# Mutations in a minibinder designed against a bS18 acetyltransferase

The target was [ribosomal protein bS18]-alanine N-acetyltransferase from Acidobacteriota.

Target sequence: MSKPHRIRPIEPAHIAALIELGRETNLSPWAAHDYLSELKDKNSIMLRLETDENRTIGFIVGRLITCADAVAVDAEIYNIAVSPEHQQEGNGQMLFDEFLRHCRERDVRRIWLEVRVSNEQAIAFYVRNSFAVQQLRKDLYRAPAEDGFLMSRTL

Starting binder: QLTEFDRALRILGRILSRPGFGPREIEEAKAWMRRERRDDRRDRDRDRDRSFRRFLASRARRRARGQDPPAGI

Modelled complex:
């Protein structure tokens, strides 16, 4: 019986793996300094999926959005990626479920995200996870220019 | 515009044709279409609108700090 994959916090030592995963999955590129800056923000939720051999095979990055009195928070997802060799095995769902657990612990009421309209696989994943399209935004993305969906779900 | 709206509808229709989607997902897509075309805003979800404004403000602060836009997936 194979050992289950584990979800752990992202640490600076893992950033090189995140950059490579982003390249392999065609994410908008973040540089090391973007990940380091996000790690310093206490409202960030940054989780990695690792094998029993301690290889990072996926991650999710998002953030809590707080109001002035720290009452009634929302959240957003920036990135979710799984190594191509480990896709279609429920690993993206594991990452999202753990992100959702963090959001629930903080009484988050709604999660937002942006996605290219051409990214039908990601849109299908989000719809299966109760996200609905809230707005179509023209030219939300660059390089190449492309419309995007703003999607959200309640908790 | 209607052309962008029709394109979005075709994309959603293709996705919702996949196995595992049913009437609930279709009704959510229809609800979005009604919100996009409705002149009367009395039926809007005000909590959603406030949440949306907070989200947009969060994006604006990140851009003002020189951070790259969030990656799409």
């Amino acid at each position: 019986m194979s050992k289950p994959h584990r979800i752990r916090p992202i640490e600076p030592a893992h950033i090189a793996a995140l950059i490579e995963l982003g390249r392999e999955t065609n994410l908008s590129p973040w540089a090391a300094h973007d990940y380091l800056s996000e790690l310093k923000d206490k409202n960030s939720i940054m989780l990695r999926l690792e094998t029993d051999e301690n290889r990072t095979i996926g991650f999710i990055v998002g953030r809590l959005i707080t109001c002035a009195d720290a009452v009634a928070v929302d959240a957003e997802i920036y990135n979710i990626a799984v190594s191509p060799e480990h896709q279609q095995e429920g690993n993206g769902q594991m990452l999202f479920d753990e992100f959702l657990r963090h959001c629930r612990e903080r009484d988050v009421r709604r999660i937002w995200l942006e996605v290219r309209v051409s990214n039908e696989q990601a849109i299908a994943f989000y719809v299966r996870n109760s996200f609905a399209v809230q707005q179509l935004r023209k030219d939300l993305y660059r390089a190449p220019a492309e419309d995007g969906f703003l999607m959200s779900r309640t908790l | 515009q209607l052309t962008e709206f029709d394109r979005a509808l075709r994309i959603l229709g293709r996705i919702l044709s996949r196995p595992g989607f049913g009437p609930r997902e279709i009704e959510e897509a229809k609800a979005w279409m009604r919100r996009e075309r409705r002149d009367d805003r009395r039926d809007r979800d005000r909590d959603r609108d406030r949440s949306f404004r907070r989200f947009l403000a969060s994006r604006a602060r990140r851009r003002a700090r020189g951070q790259d836009p969030p990656a799409g997936i």

All structures and outcomes below came from computational prediction, and none was measured in a laboratory.

## Helix 3 and the target's strands

The first mutant carried R62P in binder helix 3, where the arginine had formed a salt bridge with target E76 and both packed against and hydrogen-bonded to target Y78. Against the starting sequence, which served as the working design, R62P was predicted to leave a far poorer binder. The mutant could not be placed reliably on the target. Proline lacks the backbone NH that a helix needs, so it probably distorted helix 3 besides removing those contacts.

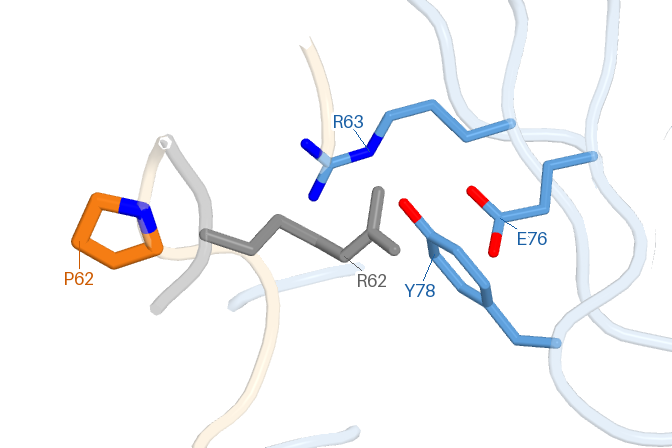
R62P is shown near target R63, E76 and Y78, with the old side chain gray, the new one orange and target residues blue. Here and below, any dashes link polar atoms that lie close in one sampled model; a bond that most other predictions lack is treated as absent in the text.

R63T changed the next binder residue, which had no consistent contact with the target. As for this mutation, the binder ended up binding about as well as before in the prediction. The threonine also made no lasting contact, suggesting that this side chain mattered little in that pose. It was not kept.

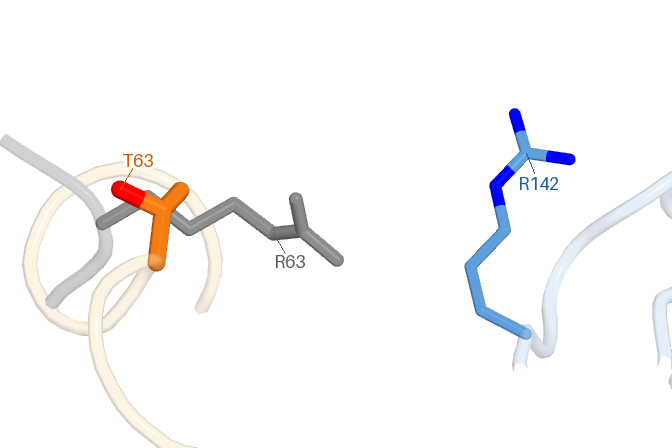
R63T is shown with target R142.

F21L, S51M and F52R came together. Binder F21, in a loop, had rested on target A124, V127 and R128. In helix 3, S51 had hydrogen-bonded to target D74 and W112, and F52 had packed against target W112 and L150. Per the model, binding moved sharply downward relative to the working design. No dependable pose emerged. A charge on the nonpolar W112 and L150 surface was a plausible cause, though it could not be separated from the other changes.

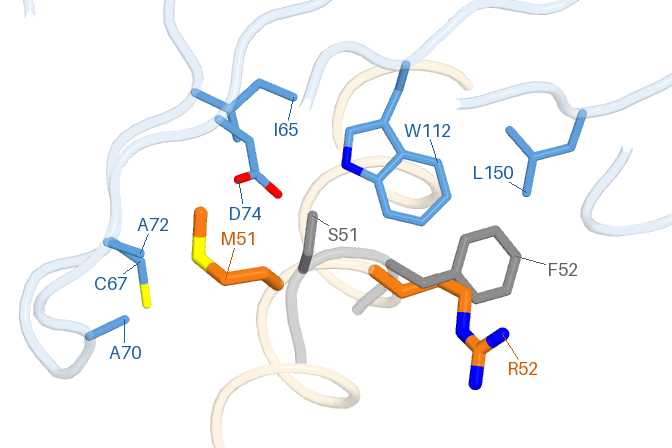
S51M and F52R are shown with target I65, D74, W112 and L150.

## Helix 1, helix 3 and the C-terminal loop

The next mutant combined E4D, F52A and I73A. Binder E4, in helix 1, had touched target K138, F52 had covered target W112 and L150, and the C-terminal I73 had packed against target I80, A122 and Y126. Against the working design, the set was predicted to leave a poorer binder. Its placement was uncertain. The alanines removed nonpolar bulk at separate sites, and either might have been responsible.

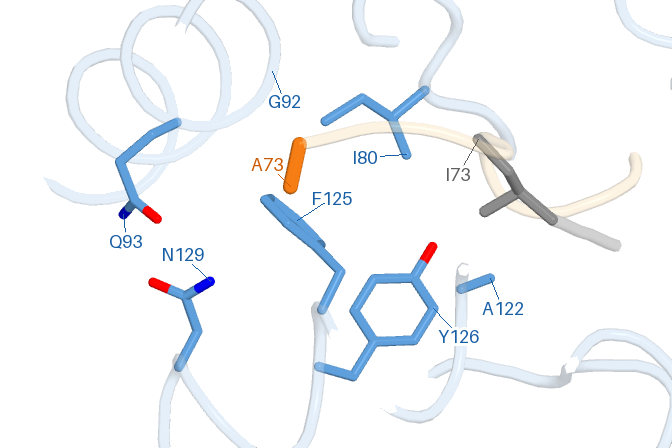
I73A, laid onto the earlier design's pose, is shown with target I80, A122, F125 and Y126.

I15T, D45S, S58D and R63Q followed. Binder I15, in helix 1, had packed against target E120, I123 and A124, while the loop residue D45 only grazed target R110. S58 had touched target I65 and hydrogen-bonded to target E76, and binder R63 had no regular partner. With these mutations, the binder ended up binding far worse in the model. No clear binding mode was found. Aspartate beside E76 could have been repelled, and threonine offered less nonpolar surface than isoleucine.

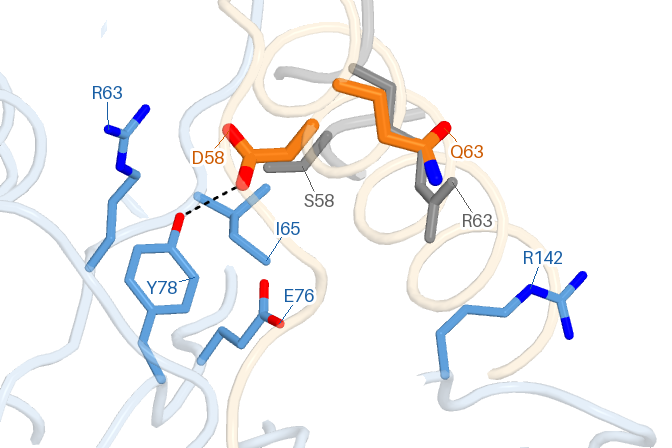
S58D and R63Q are shown with target R63, I65, E76 and Y78.

R18A, R59H and A71Y were made together. Binder R18, in helix 1, had formed a salt bridge with target E120. R59, in helix 3, had paired with target E114 while lying near the positive target R137, and loop residue A71 had touched target S28. Predicted binding moved downward from the working design. Without a reliable pose, the cause remained open, although neither alanine nor a mostly neutral histidine would be expected to sustain a salt bridge.

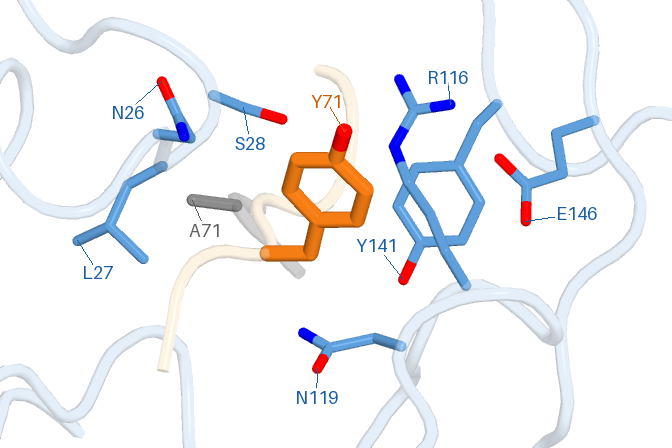
A71Y, laid onto the earlier design's pose, is shown with target L27, S28, R116 and N119.

Another mutant carried R7E, F52V, P69W and A71G. Binder R7, in helix 1, had formed a salt bridge with target D147, F52 had lain on target W112 and L150, and A71 on target S28. P69 had no persistent contact. Against the working design, these mutations were predicted to give a poorer binder. The complex was again poorly defined. Valine is short and ill suited to helices, which may have mattered at position 52, but no single mutation could be blamed.

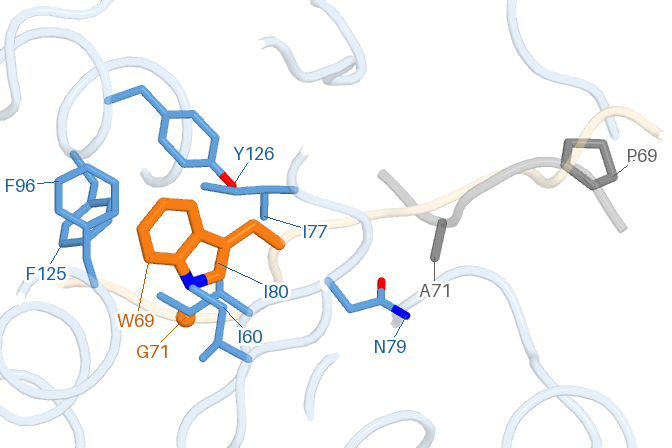
P69W and A71G, laid onto the earlier design's pose, are shown with target I77, N79, I80 and F125.

R7E was then combined with P19Q and D68L. Binder R7 had paired with target D147, P19 at the end of helix 1 had no stable contact, and loop residue D68 had brushed target P29. As for this combination, the binder ended up with far better predicted binding, and it became the working design. Q19 packed against target E120 and A124, and its backbone hydrogen-bonded to target R128. L68 rested on target P29, while E7 only skimmed target L136. Binder L16 and W32 also gained packing. Replacing proline may have let helix 1 settle against the target's helix, though that mutation was never tested alone.

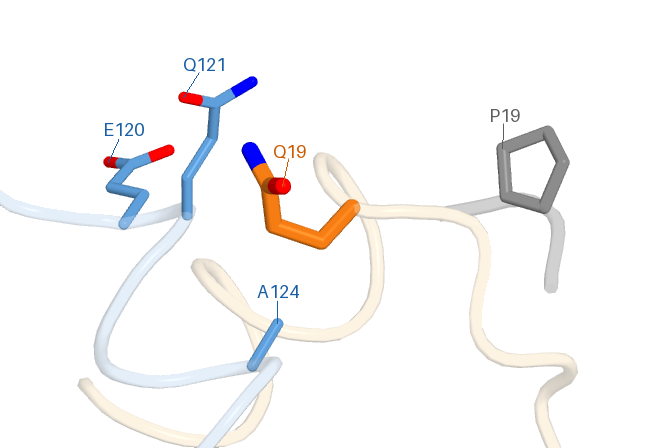
P19Q is shown with target E120, Q121 and A124, with the old binder laid onto the new pose.

R54F, R62Y and P69T came next. Binder R54 and R62, both in helix 3, had formed salt bridges with target D74 and E76 respectively, R62 also touching target Y78. The P69 backbone had hydrogen-bonded to target S28. Per the model, binding moved neither up nor down, and the working design stayed. The pose shifted: Y62 packed against and hydrogen-bonded to target R63, while F54 and T69 made only glancing contacts. New salt bridges, from binder R50 to target D69 and binder R59 to target E76, may have offset those lost.

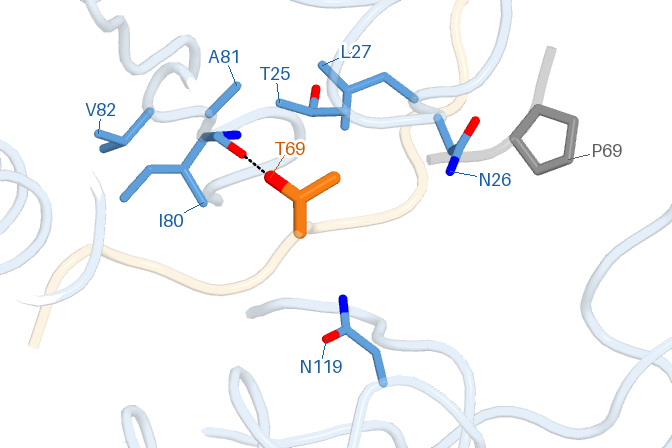
P69T is shown with target L27, I80 and N119, with the old binder laid onto the new pose.

## Around target R110 and the S28 loop

R48K altered a helix 3 residue that had packed against target R110 and hydrogen-bonded to target Q134. Against the working design, R48K was predicted to leave a better binder, and it was carried forward. Lysine kept both contacts, despite lying close to the like charge of R110. Binder E36 gained a hydrogen bond to target Q134, and F55 reached target L113. The slimmer side chain may have let its neighbors fit better, but the contacts gave no clear explanation.

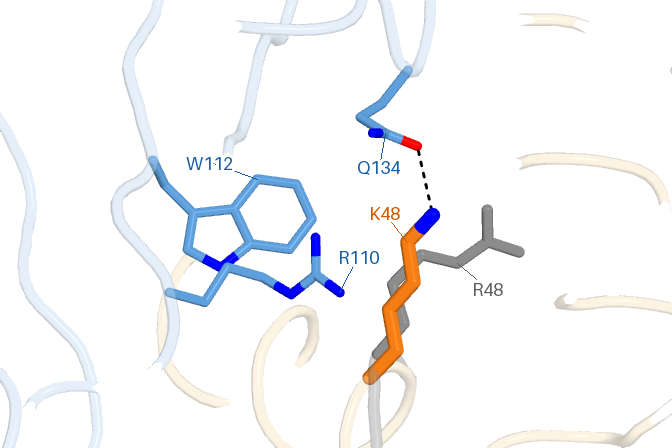
R48K is shown with target R110, W112 and Q134.

P70D replaced a proline in the C-terminal loop that had packed against target Y78 and N79. As for P70D, the binder ended up with about the same computed binding, so it was not adopted. D70 touched target L27 and hydrogen-bonded to target S28, and its backbone bonded to target Y78, N79 and I80. Elsewhere, binder R59 lost its salt bridge with target E76. The new bonds may have done little more than repay the cost of taking a charged residue out of water.

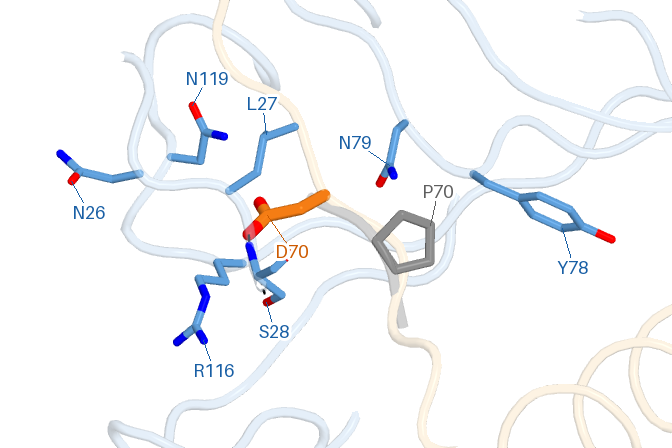
P70D is shown with target L27, S28, Y78 and N79.

E36R reversed the charge of a helix 2 residue that had hydrogen-bonded to target Q134. Per the model, binding held level with the working design, which was retained. R36 lost that bond and lay near the positive target R110, while binder D45 gained a salt bridge to R110. These changes may have roughly canceled.

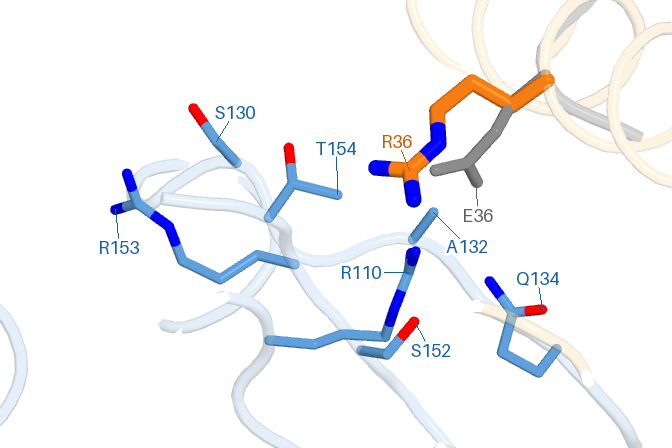
E36R is shown with target R110, A132, Q134 and S152.

## The C-terminal loop and the helical contacts

R62F, P70D and I73L were combined. Binder R62 had formed a salt bridge with target E38 and contacted target Y78, close to the positive target R63. P70 had touched target Y78 and N79. I73 had made a backbone hydrogen bond with target I80 and packed against I80, Q121, A122 and F125. Against the working design, the set was predicted to leave binding essentially unchanged, and it was not kept. F62 packed against target W30 and Y78, L73 against target I80 and F125, and D70 regained its hydrogen bonds and added a salt bridge to target R116. Aromatic packing may have compensated for the lost charge pair at position 62.

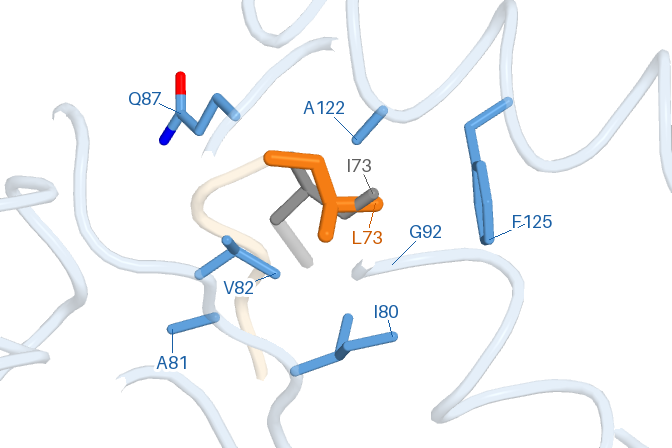
I73L is shown with target I80, A122 and F125.

I73L appeared again with I15Y, W32L and R59H. Binder I15 had packed against target E120 and I123, and W32, in helix 2, against target S130, F131 and A132. R59 had bridged target E76 and E114, and I73 had sat between target I80 and the helix bearing F125. Here the binder ended up binding far worse in the prediction. L32 retained only A132, H59 hydrogen-bonded to E114 without either salt bridge, and L73 lost I80. Y15 kept its packing and reached target V117. Because I73L had been tolerated in another combination, the other mutations were likelier causes.

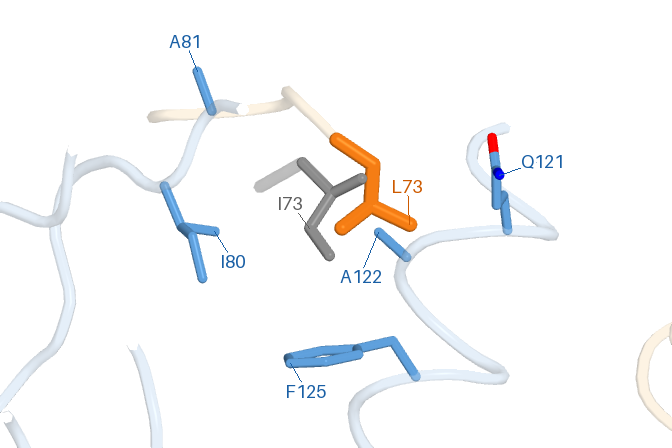
I73L is shown with target I80, Q121, A122 and F125.

L68M changed a loop residue that had only brushed target W30. Per the model, binding moved neither up nor down, and leucine stayed. Methionine touched W30 just as lightly, so the choice between these nonpolar side chains probably mattered little.

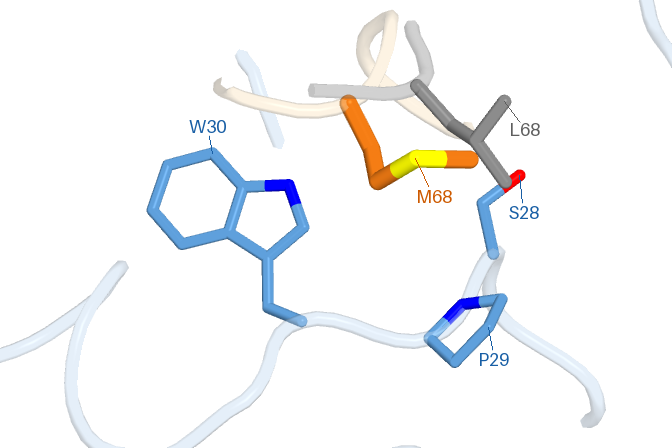
L68M is shown with target S28, P29 and W30.

## Helices 2 and 3 on the target's strands

L2K, E36R, K48E and F52M were introduced together. Binder L2, in helix 1, had no regular contact. E36 and K48 had hydrogen-bonded to target Q134, K48 also lay against target R110, and F52 had packed against target W112 and L150. Against the working design, this mutant was predicted to be a better binder, and all its mutations were carried forward. R36, though near R110, packed against target A132 and R153 and hydrogen-bonded to target S152. E48 lay on R110 and W112, M52 preserved the phenylalanine's contacts, and K2 remained free. Since E36R alone had been neutral, the gain probably required other mutations, perhaps the acid now beside R110.

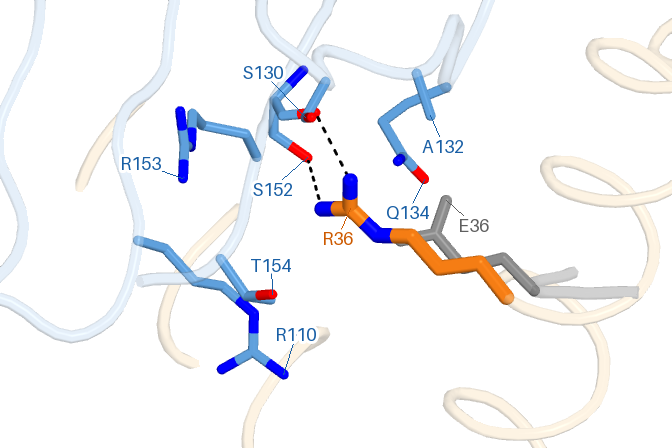
E36R is shown with target R110, A132, S152 and R153.

S58R enlarged a helix 3 residue that had hydrogen-bonded to target E76. As for S58R, the binder ended up binding worse in the model, and serine was retained. R58 formed a salt bridge with E76 and a hydrogen bond to target Y78, but it also pressed against target I65 and the positive target R63. Crowding and repulsion may have outweighed the new bonds.

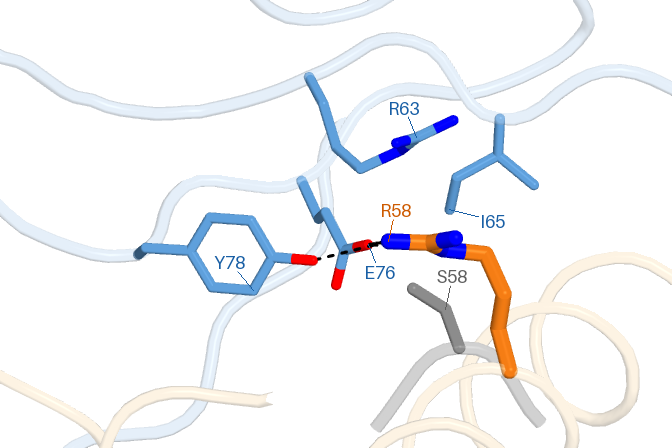
S58R is shown with target R63, I65, E76 and Y78.

R18K, M33S and P70D were made together. Binder R18 had paired with target E120, M33 in helix 2 had packed against target V127 and A132, and P70 had lightly touched target S28, Y78, N79 and E114. Per the model, binding moved downward, so the working design stood. K18 kept the salt bridge, and D70 formed its familiar hydrogen bonds. S33 bonded to the backbone of target V133 but gave up the methionine's packing, and binder W32 lost its packing on target S130 and F131. With P70D neutral earlier, weakened helix 2 packing was the likeliest explanation.

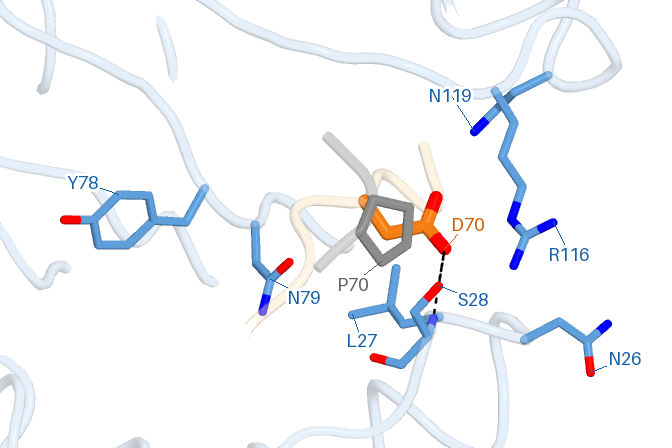
P70D is shown with target L27, S28, Y78 and N79.

## What the predictions favored

The best design overall came from the L2K, E36R, K48E and F52M mutant, which also retained R7E, P19Q and D68L. It was predicted to bind far better than the starting binder, with a confidently modelled interface.

Final binder: QKTEFDEALRILGRILSRQGFGPREIEEAKAWMRRRRRDDRRDRDRDEDRSMRRFLASRARRRARGQLPPAGI

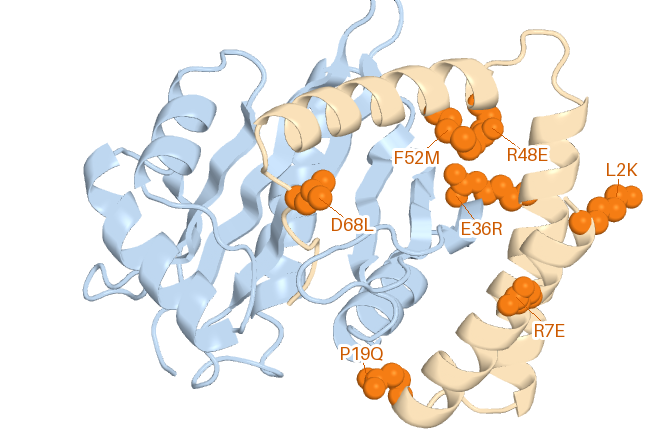
The final complex is shown with the target pale blue, the binder pale orange and side chains that differ from the start as orange spheres.

The predictions favored nonpolar packing on two target surfaces. On the strands around target W112 and L150, binder position 52 accepted phenylalanine or methionine, with F55 alongside. On the target's E120 to R128 helix and the adjoining residues, contact came from binder I15, L16, Q19 and F21, with the bulky W32 and M33. Isoleucine or leucine served at position 73, against target I80 and F125.

Among polar contacts, the favored designs kept positive side chains at binder 18, facing target E120, and 59, facing target E76 and E114, with a small serine at 58. Near target R110, lysine outperformed arginine at binder 48, and the best design paired glutamate there with arginine at 36. Position 62 tolerated aromatic residues in combinations, and extra hydrogen bonds at 70 brought no predicted gain.

The predictions argued against proline at binder 62 and arginine at 58. More tentatively, because these changes came only in groups, they disfavored small or charged residues at 52, aspartate at 58, histidine at 59 and smaller side chains at 32 or 33.